# Shaping a nanobody against an alpha-glucosidase domain protein

A tyrosine in a loop of the target offers its ring and hydroxyl to the binder, beside a patch of other aromatic residues bordered by arginines. The target is an alpha-glucosidase C-terminal domain-containing protein from Actinomycetes, possibly just one domain of it, and the binder is a 119-residue nanobody.

Target sequence: MEPRPRRSHRRHLVRTRNGTRPPPAAGRTRVPAGDDPKCYALRRTSEDGKQTALRVYNFDSGAKNVTVDLTGTGIDTRQTPKDLYDGGKGPAIKGTKYTVSLPAYGFKILEVRAR

Starting nanobody: QVQLQESGGGLVQAGGSLRLSCAASGINSIHGLMAWYRQTPGKQRERIAIISFESDALYVDSVKGRFTISRDDAKNTMYLQMNSLIPEDTAVYYCNLVRKRGGKPIYFWGRGTQVTVSS

Computed backbone of the complex, before any changes:
């Protein structure tokens, strides 16, 4: 008997937003962050579907450049996000590969536009 | 000022279970990454589990499947459920909180709680 995967097999319960037309269900979705198991990224959509956050984590004791893959996430790949935790602006997004430099145990919590 | 206090440690027989708690005070919300570490005498402190704002967890191999980290942000508390304990789990267990100020990480540590697993 195989254990259930945590999030990838709950598609009927969690929907991701790829645009603005229909309001999406609230929820969180893993975003690929390369092959390093200590790097982690999530897309989170508010209950009303109008706010989307990209959360990027470095769970390692060493500093890392975390590259997230925005392909298929519904996140607009040309924007300068707001930094929800630190305030101000986060690094600009200029394509589907988005790199965030994080110190040991560092994180970024960014407000992003969805397409 | 932020203070972290562990509880729930003690003496337990091998095969037993303990639940550790880490209560955070001096803040309105945890608003950070949390982790459990453990330390045996003469060795460096080892991170064994870490949990994100979204309750996603990572574990070192030696505790996977036996330990579960969780957090209750409404109570400003993190937990470690420890099952199937073995004598090698004997250590002082520390909770850790990582927050940021001005973009720089700030680390907070509890004082530790002793867990002793007898054979």
């Amino acid at each position: 008997m195989e254990p259930r995967p945590r999030r990838s097999h709950r598609r009927h319960l969690v929907r991701t937003r790829n645009g603005t037309r229909p309001p999406p269900a609230a929820g969180r979705t893993r975003v690929p962050a390369g092959d390093d198991p200590k790097c982690y990224a999530l897309r989170r959509t508010s209950e009303d579907g109008k706010q989307t956050a990209l959360r990027v984590y470095n769970f390692d004791s060493g500093a890392k450049n975390v590259t997230v893959d925005l392909t298929g996430t519904g996140i607009d790949t040309r924007q300068t996000p707001k930094d929800l935790y630190d305030g101000g602006k986060g690094p600009a997004i200029k394509g589907t590969k988005y790199t965030v430099s994080l110190p040991a145990y560092g994180f970024k919590i960014l407000e992003v536009r969805a397409r | 000022q932020v203070q972290l206090q562990e509880s729930g440690g003690g003496l337990v027989q091998a095969g037993g279970s303990l639940r550790l708690s880490c209560a955070a005070s001096g803040i309105n919300s945890i608003h950070g990454l949390m982790a459990w570490y453990r330390q045996t005498p003469g060795k460096q402190r080892e991170r064994i589990a870490i949990i994100s704002f979204e309750s996603d967890a990572l574990y070192v191999d030696s505790v996977k499947g036996r330990f579960t980290i969780s957090r209750d942000d409404a109570k400003n508390t993190m937990y470690l459920q420890m099952n199937s304990l073995i004598p090698e789990d004997t250590a002082v267990y520390y909770c850790n909180l990582v927050r940021k100020r001005g973009g720089k990480p700030i680390y907070f540590w509890g004082r530790g709680t002793q867990v002793t697993v007898s054979s």

That tyrosine is target Y105. Numbering runs sequentially along each chain rather than following an antibody scheme, and every change is made in the binder. All structures and binding effects here are computed, not measured.

## 1. K100T

K100T, in CDR3, ranks lower than the starting design. The lysine lies against target Y85 and F107 and forms a salt bridge with target D86. The mutant has no reliable pose, but threonine probably lacks the reach and charge for these contacts.

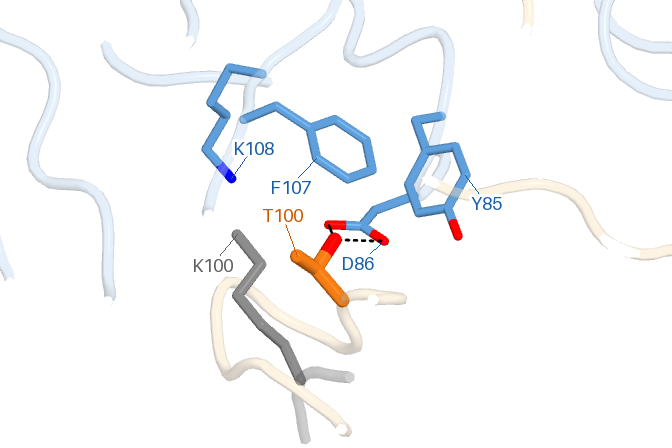
K100T beside target Y85, D86 and F107, with the old side chain gray, the new one orange and target residues blue. Here and below, any dashes link polar atoms that lie close in one sampled model; a bond that most other predictions lack is treated as absent in the text.

## 2. L33R

L33R, in CDR1, is predicted to impair binding severely. Leucine rests on target Y57 and F107, and with arginine the binder cannot be placed confidently. Burying a charge among these rings is probably costly.

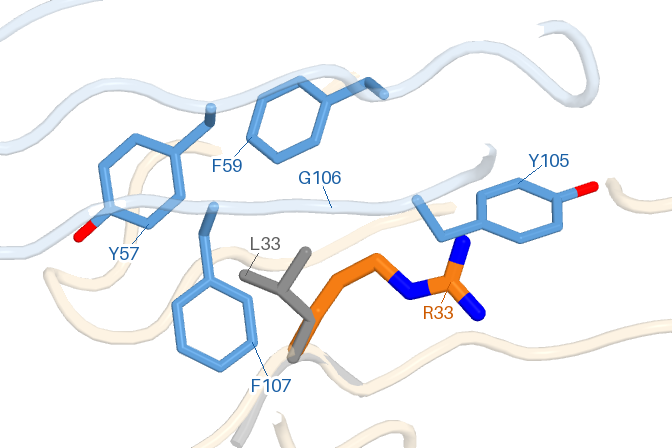
L33R laid onto the earlier pose, near target Y57, F59 and F107.

## 3. D56N and L58P

Together, the CDR2 changes D56N and L58P rank far lower. Binder D56 pairs with target R28 and hydrogen-bonds to target Y40, while binder L58 touches target F59. No dependable pose emerges. The lost charge, a backbone constrained by proline, or both could be responsible.

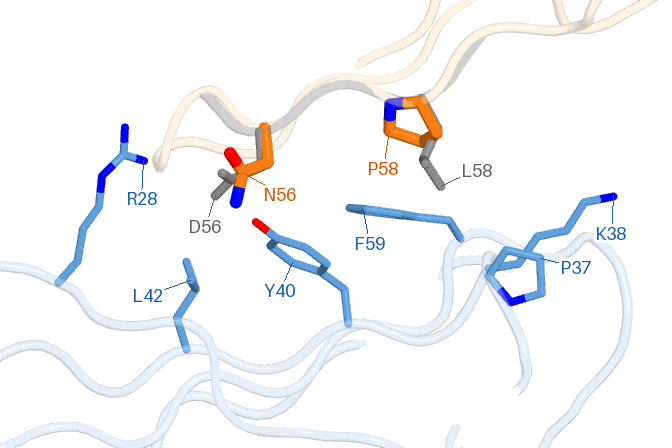
D56N and L58P laid onto the earlier pose, near target R28, Y40 and F59.

## 4. I30S, H31F and E54D

The predicted effect of I30S, H31F and E54D is negative. Beforehand, binder I30 has no steady contact, H31 meets target Y85, and E54 forms salt bridges with target R44 and R55. The mutant's pose is uncertain, and no change can be singled out.

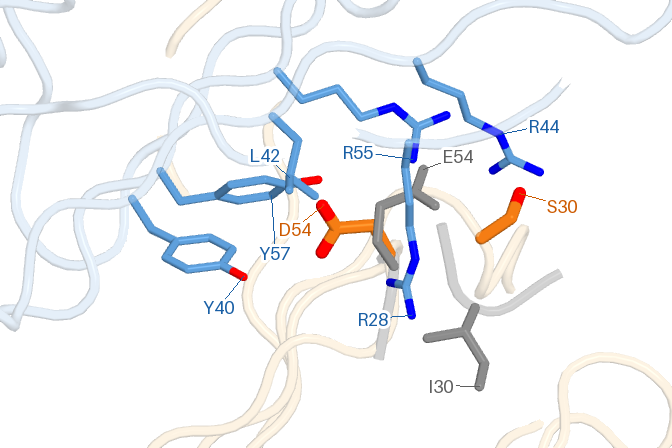
E54D and I30S laid onto the earlier pose, with target R28, R44 and R55.

## 5. V98W

With V98W in CDR3, the nanobody is predicted to bind more weakly. Valine sits against target Y105. Tryptophan may be too bulky for that space, though there is no trustworthy pose to confirm it.

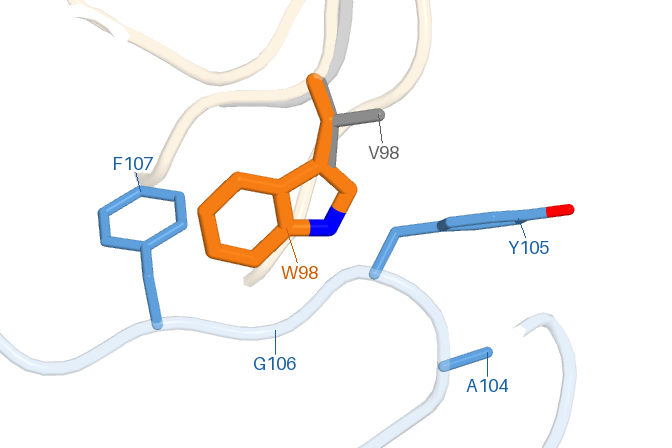
V98W laid onto the earlier pose, near target Y105 and F107.

## 6. V98I and G103H

V98I with G103H ranks far higher and becomes the working design. Isoleucine keeps the contact with target Y105, perhaps filling the space better than valine. Glycine only grazed target D86, and histidine only grazes target P103.

The pose shifts, adding a hydrogen bond from binder S52 to target Y40, another from the binder's G102 backbone to target D86, and a salt bridge from binder D56 to target R30. Binder P105 and Y107 let go of target P103 and A104, respectively. Neither change can take sole credit.

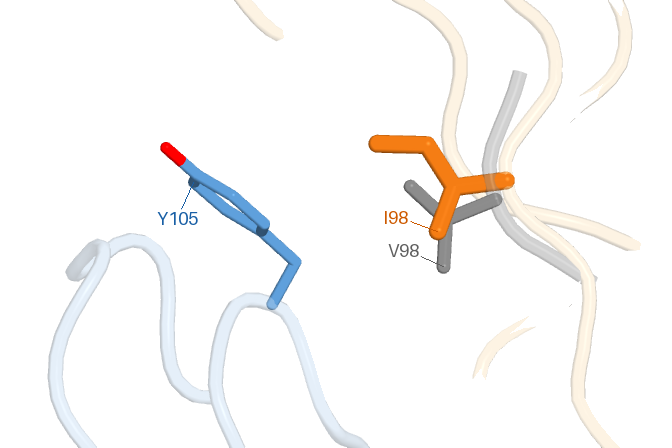
V98I beside target Y105.

## 7. H31F, E54D and D56I

The mutant carrying H31F, E54D and D56I ranks lower. In a shifted pose, phenylalanine adds contacts with target V14, P22 and I109, but the backbone hydrogen bond to target Y85 goes. Binder positions 54 and 56 both lose their salt bridges to target R28, and 56 also loses its polar bonds to target R30 and Y40. The added nonpolar contact apparently does not repay these losses.

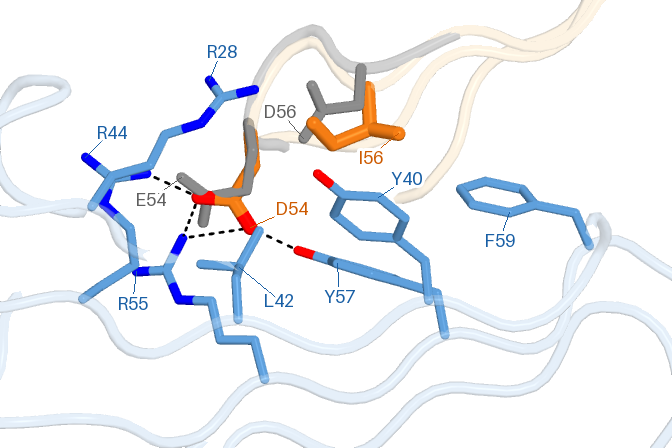
E54D and D56I near target R28, Y40 and R55, with the old binder laid onto the new pose.

## 8. L33F

L33F is predicted to improve binding and is carried forward. Leucine by now touches target Y57, Y105 and F107; phenylalanine keeps these and reaches target F59. A larger, uncharged ring plausibly suits this aromatic patch. As the pose adjusts, binder S52 gains a hydrogen bond to target Y57, binder D56 pairs with target R55, and binder H31 leaves target Y85.

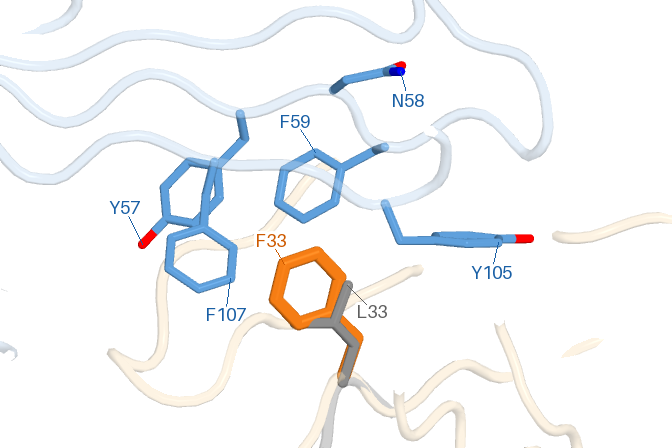
L33F among target Y57, F59, Y105 and F107, with the old binder laid onto the new pose.

## 9. F53P, A57W and P105T

With F53P, A57W and P105T, the nanobody is predicted to bind more tightly, and all three enter the working design. Proline keeps target F107 but gives up target Y85 and I109. Tryptophan, replacing an alanine with little contact, lies against target P24 and R28. Threonine retains target Y105 but not A104.

The pose moves too, taking binder E54 off target R55 and onto target Y85. These contacts do not reveal which change matters.

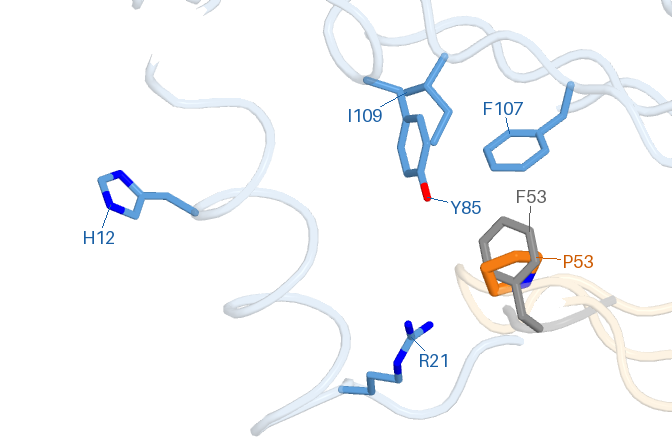
F53P near target Y85, F107 and I109.

## 10. S55T

S55T, in CDR2, ranks lower. Serine rests against target R21, and threonine hydrogen-bonds to it instead. The contacts do not explain the drop, and a new hydrogen bond is no guarantee of a gain.

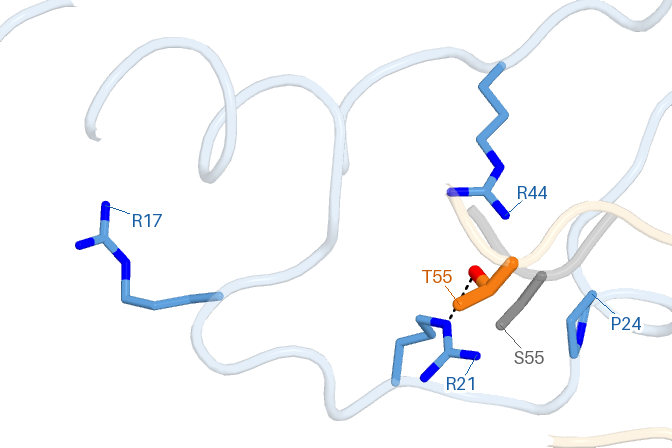
S55T near target R17, R21 and P24.

## 11. D56I

D56I alone has a strongly negative predicted effect. The aspartate touches target L42, forms a salt bridge with target R55 and hydrogen-bonds to target Y57. Isoleucine's side chain can make neither polar bond, which probably explains the result, although no reliable pose is found.

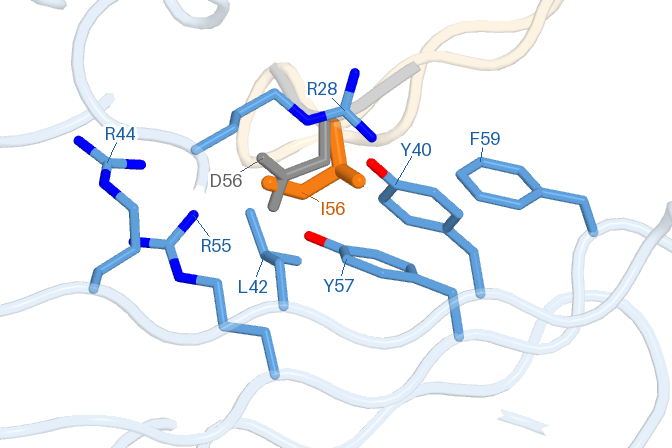
D56I laid onto the earlier pose, near target L42, R55 and Y57.

## 12. L58F

L58F is predicted to bind much more weakly. Leucine fits against target K38, Y40 and F59. Phenylalanine keeps target F59 but trades the others for target P37, and binder S52 loses its own contact with F59. This spot seems to prefer a branched aliphatic shape to a broad ring.

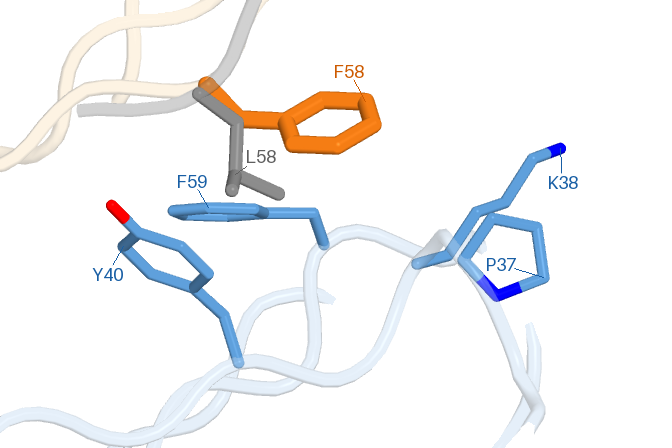
L58F with target P37, K38, Y40 and F59.

## 13. S52N, E54D and Y107H

Combining S52N, E54D and Y107H ranks far lower. Asparagine loses serine's hydrogen bond to target Y57, while histidine stays on target Y105. In the shifted pose, binder D54 bonds to target R44, R55 and Y57, and binder D56 loses its hold on the last two. The acids may be competing for partners, and fresh contacts from binder K100 apparently do not compensate.

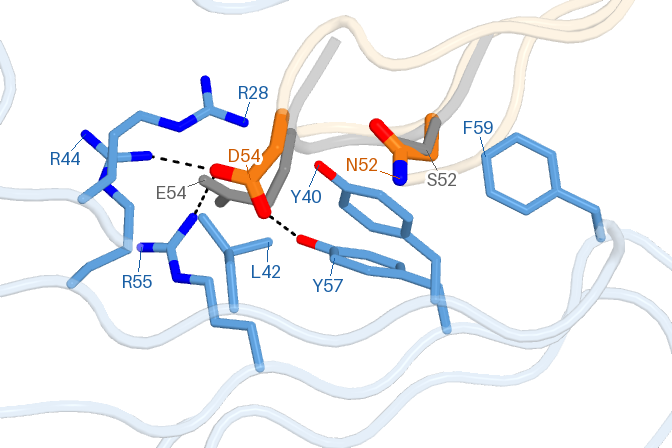
E54D and S52N near target R44, R55 and Y57, with the old binder laid onto the new pose.

## 14. S52Y and S55D

S52Y with S55D is predicted to impair binding greatly. Binder S52 nestles against target Y57 and F59, and binder S55 against target R21. Tyrosine may crowd the rings, but with no credible pose and two changes, the cause remains open.

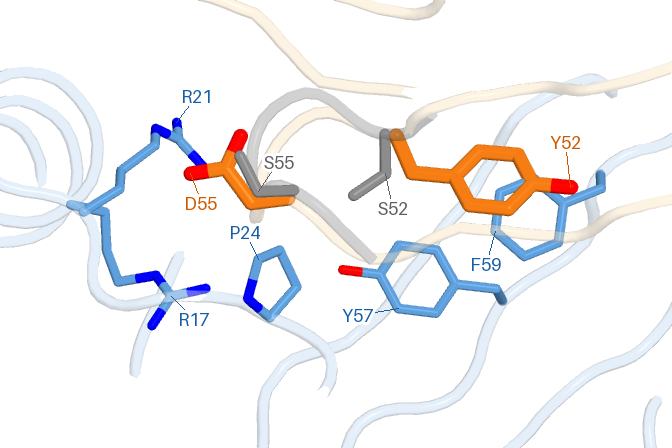
S52Y and S55D laid onto the earlier pose, near target R21, Y57 and F59.

## 15. W57A

The reversion W57A ranks about the same, and the working design keeps tryptophan. Alanine gives up target P24 and R28, and as the pose shifts, binder L58 leaves target Y40. Tryptophan's contacts therefore seem dispensable, which suggests that mutant 9 owes its gain more to F53P, P105T or both.

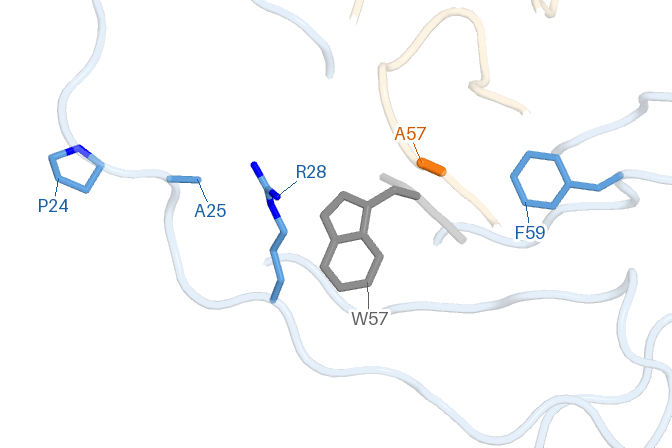
W57A near target P24, A25 and R28.

## 16. E54D and W57A

Pairing E54D with W57A ranks far lower. Glutamate lies against target Y85 and I109, whereas aspartate pairs with target R44 and R55. Alanine makes no steady contact. In the shifted pose, binder S52 and D56 lose their hydrogen bonds to target Y57. Since W57A alone is about neutral, E54D or the combination is the likely cause.

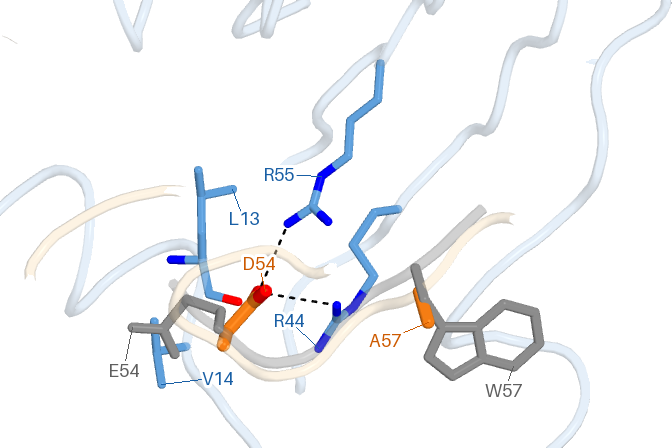
E54D and W57A with target R44 and R55, the old binder laid onto the new pose.

## 17. E54D

E54D by itself is predicted to bind more weakly. The contacts with target Y85 and I109 give way to a salt bridge with target R55, in a different pose. Charge is unchanged, so glutamate's extra methylene probably matters. The penalty is milder than in mutant 16, hinting that binder W57 helps once position 54 is disturbed.

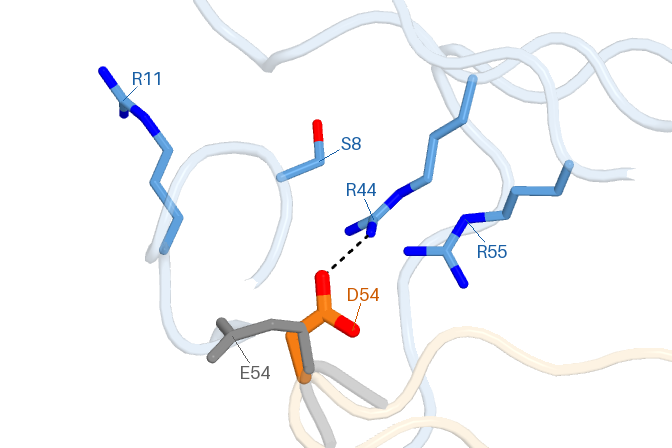
E54D near target R44 and R55, with the old binder laid onto the new pose.

## 18. S52I and E54W

The predicted effect of S52I with E54W is strongly negative. Isoleucine removes the hydroxyl that bonds to target Y57, and tryptophan replaces the glutamate beside target Y85 and I109. The mutant cannot be placed reliably, and added bulk at either position could be the reason.

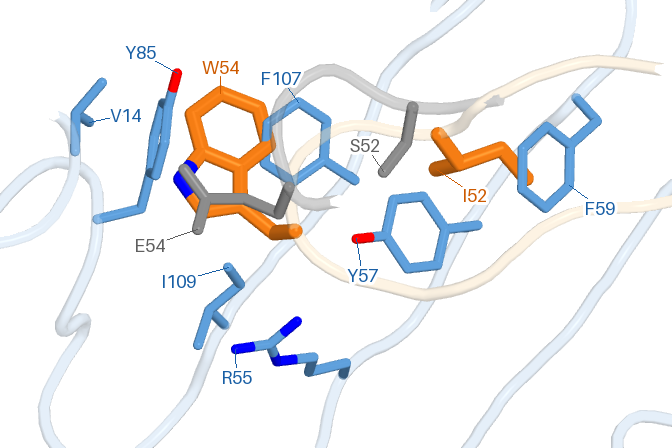
S52I and E54W laid onto the earlier pose, near target Y57, Y85 and I109.

## What this target wants from a binder

The best design is mutant 9, which carries L33F, F53P, A57W, V98I, G103H and P105T. It ranks far higher than the start, and its interface is predicted with confidence.

Final nanobody: QVQLQESGGGLVQAGGSLRLSCAASGINSIHGFMAWYRQTPGKQRERIAIISPESDWLYVDSVKGRFTISRDDAKNTMYLQMNSLIPEDTAVYYCNLIRKRGHKTIYFWGRGTQVTVSS

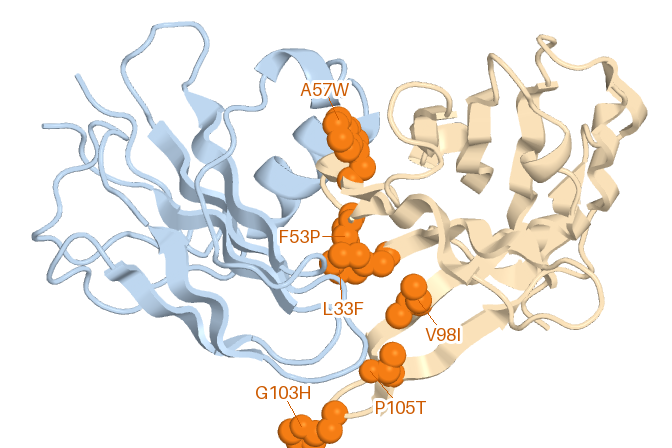
The final complex, with the target pale blue, the binder pale orange and side chains that differ from the start as orange spheres.

The predictions favor nonpolar side chains of fitting size over the target's aromatic patch. Phenylalanine at binder position 33 spans target Y57, F59, Y105 and F107, and leucine at 58 meets target K38, Y40 and F59. Isoleucine at 98, favored together with H103, sits on target Y105, as do binder I50, K100, T105 and Y107.

In CDR2, the predictions favor aspartate at 56 for target R55 and Y57, glutamate at 54 and serine at 55. Serine at 52 also looks useful, though it is only replaced alongside other changes. Tryptophan at 57 appears optional when the rest is intact.

The predictions argue against arginine at 33, tryptophan at 98, phenylalanine at 58, removing the charge at 56 and, at least in the starting design, threonine at 100. Even conservative changes such as E54D and S55T carry a predicted cost.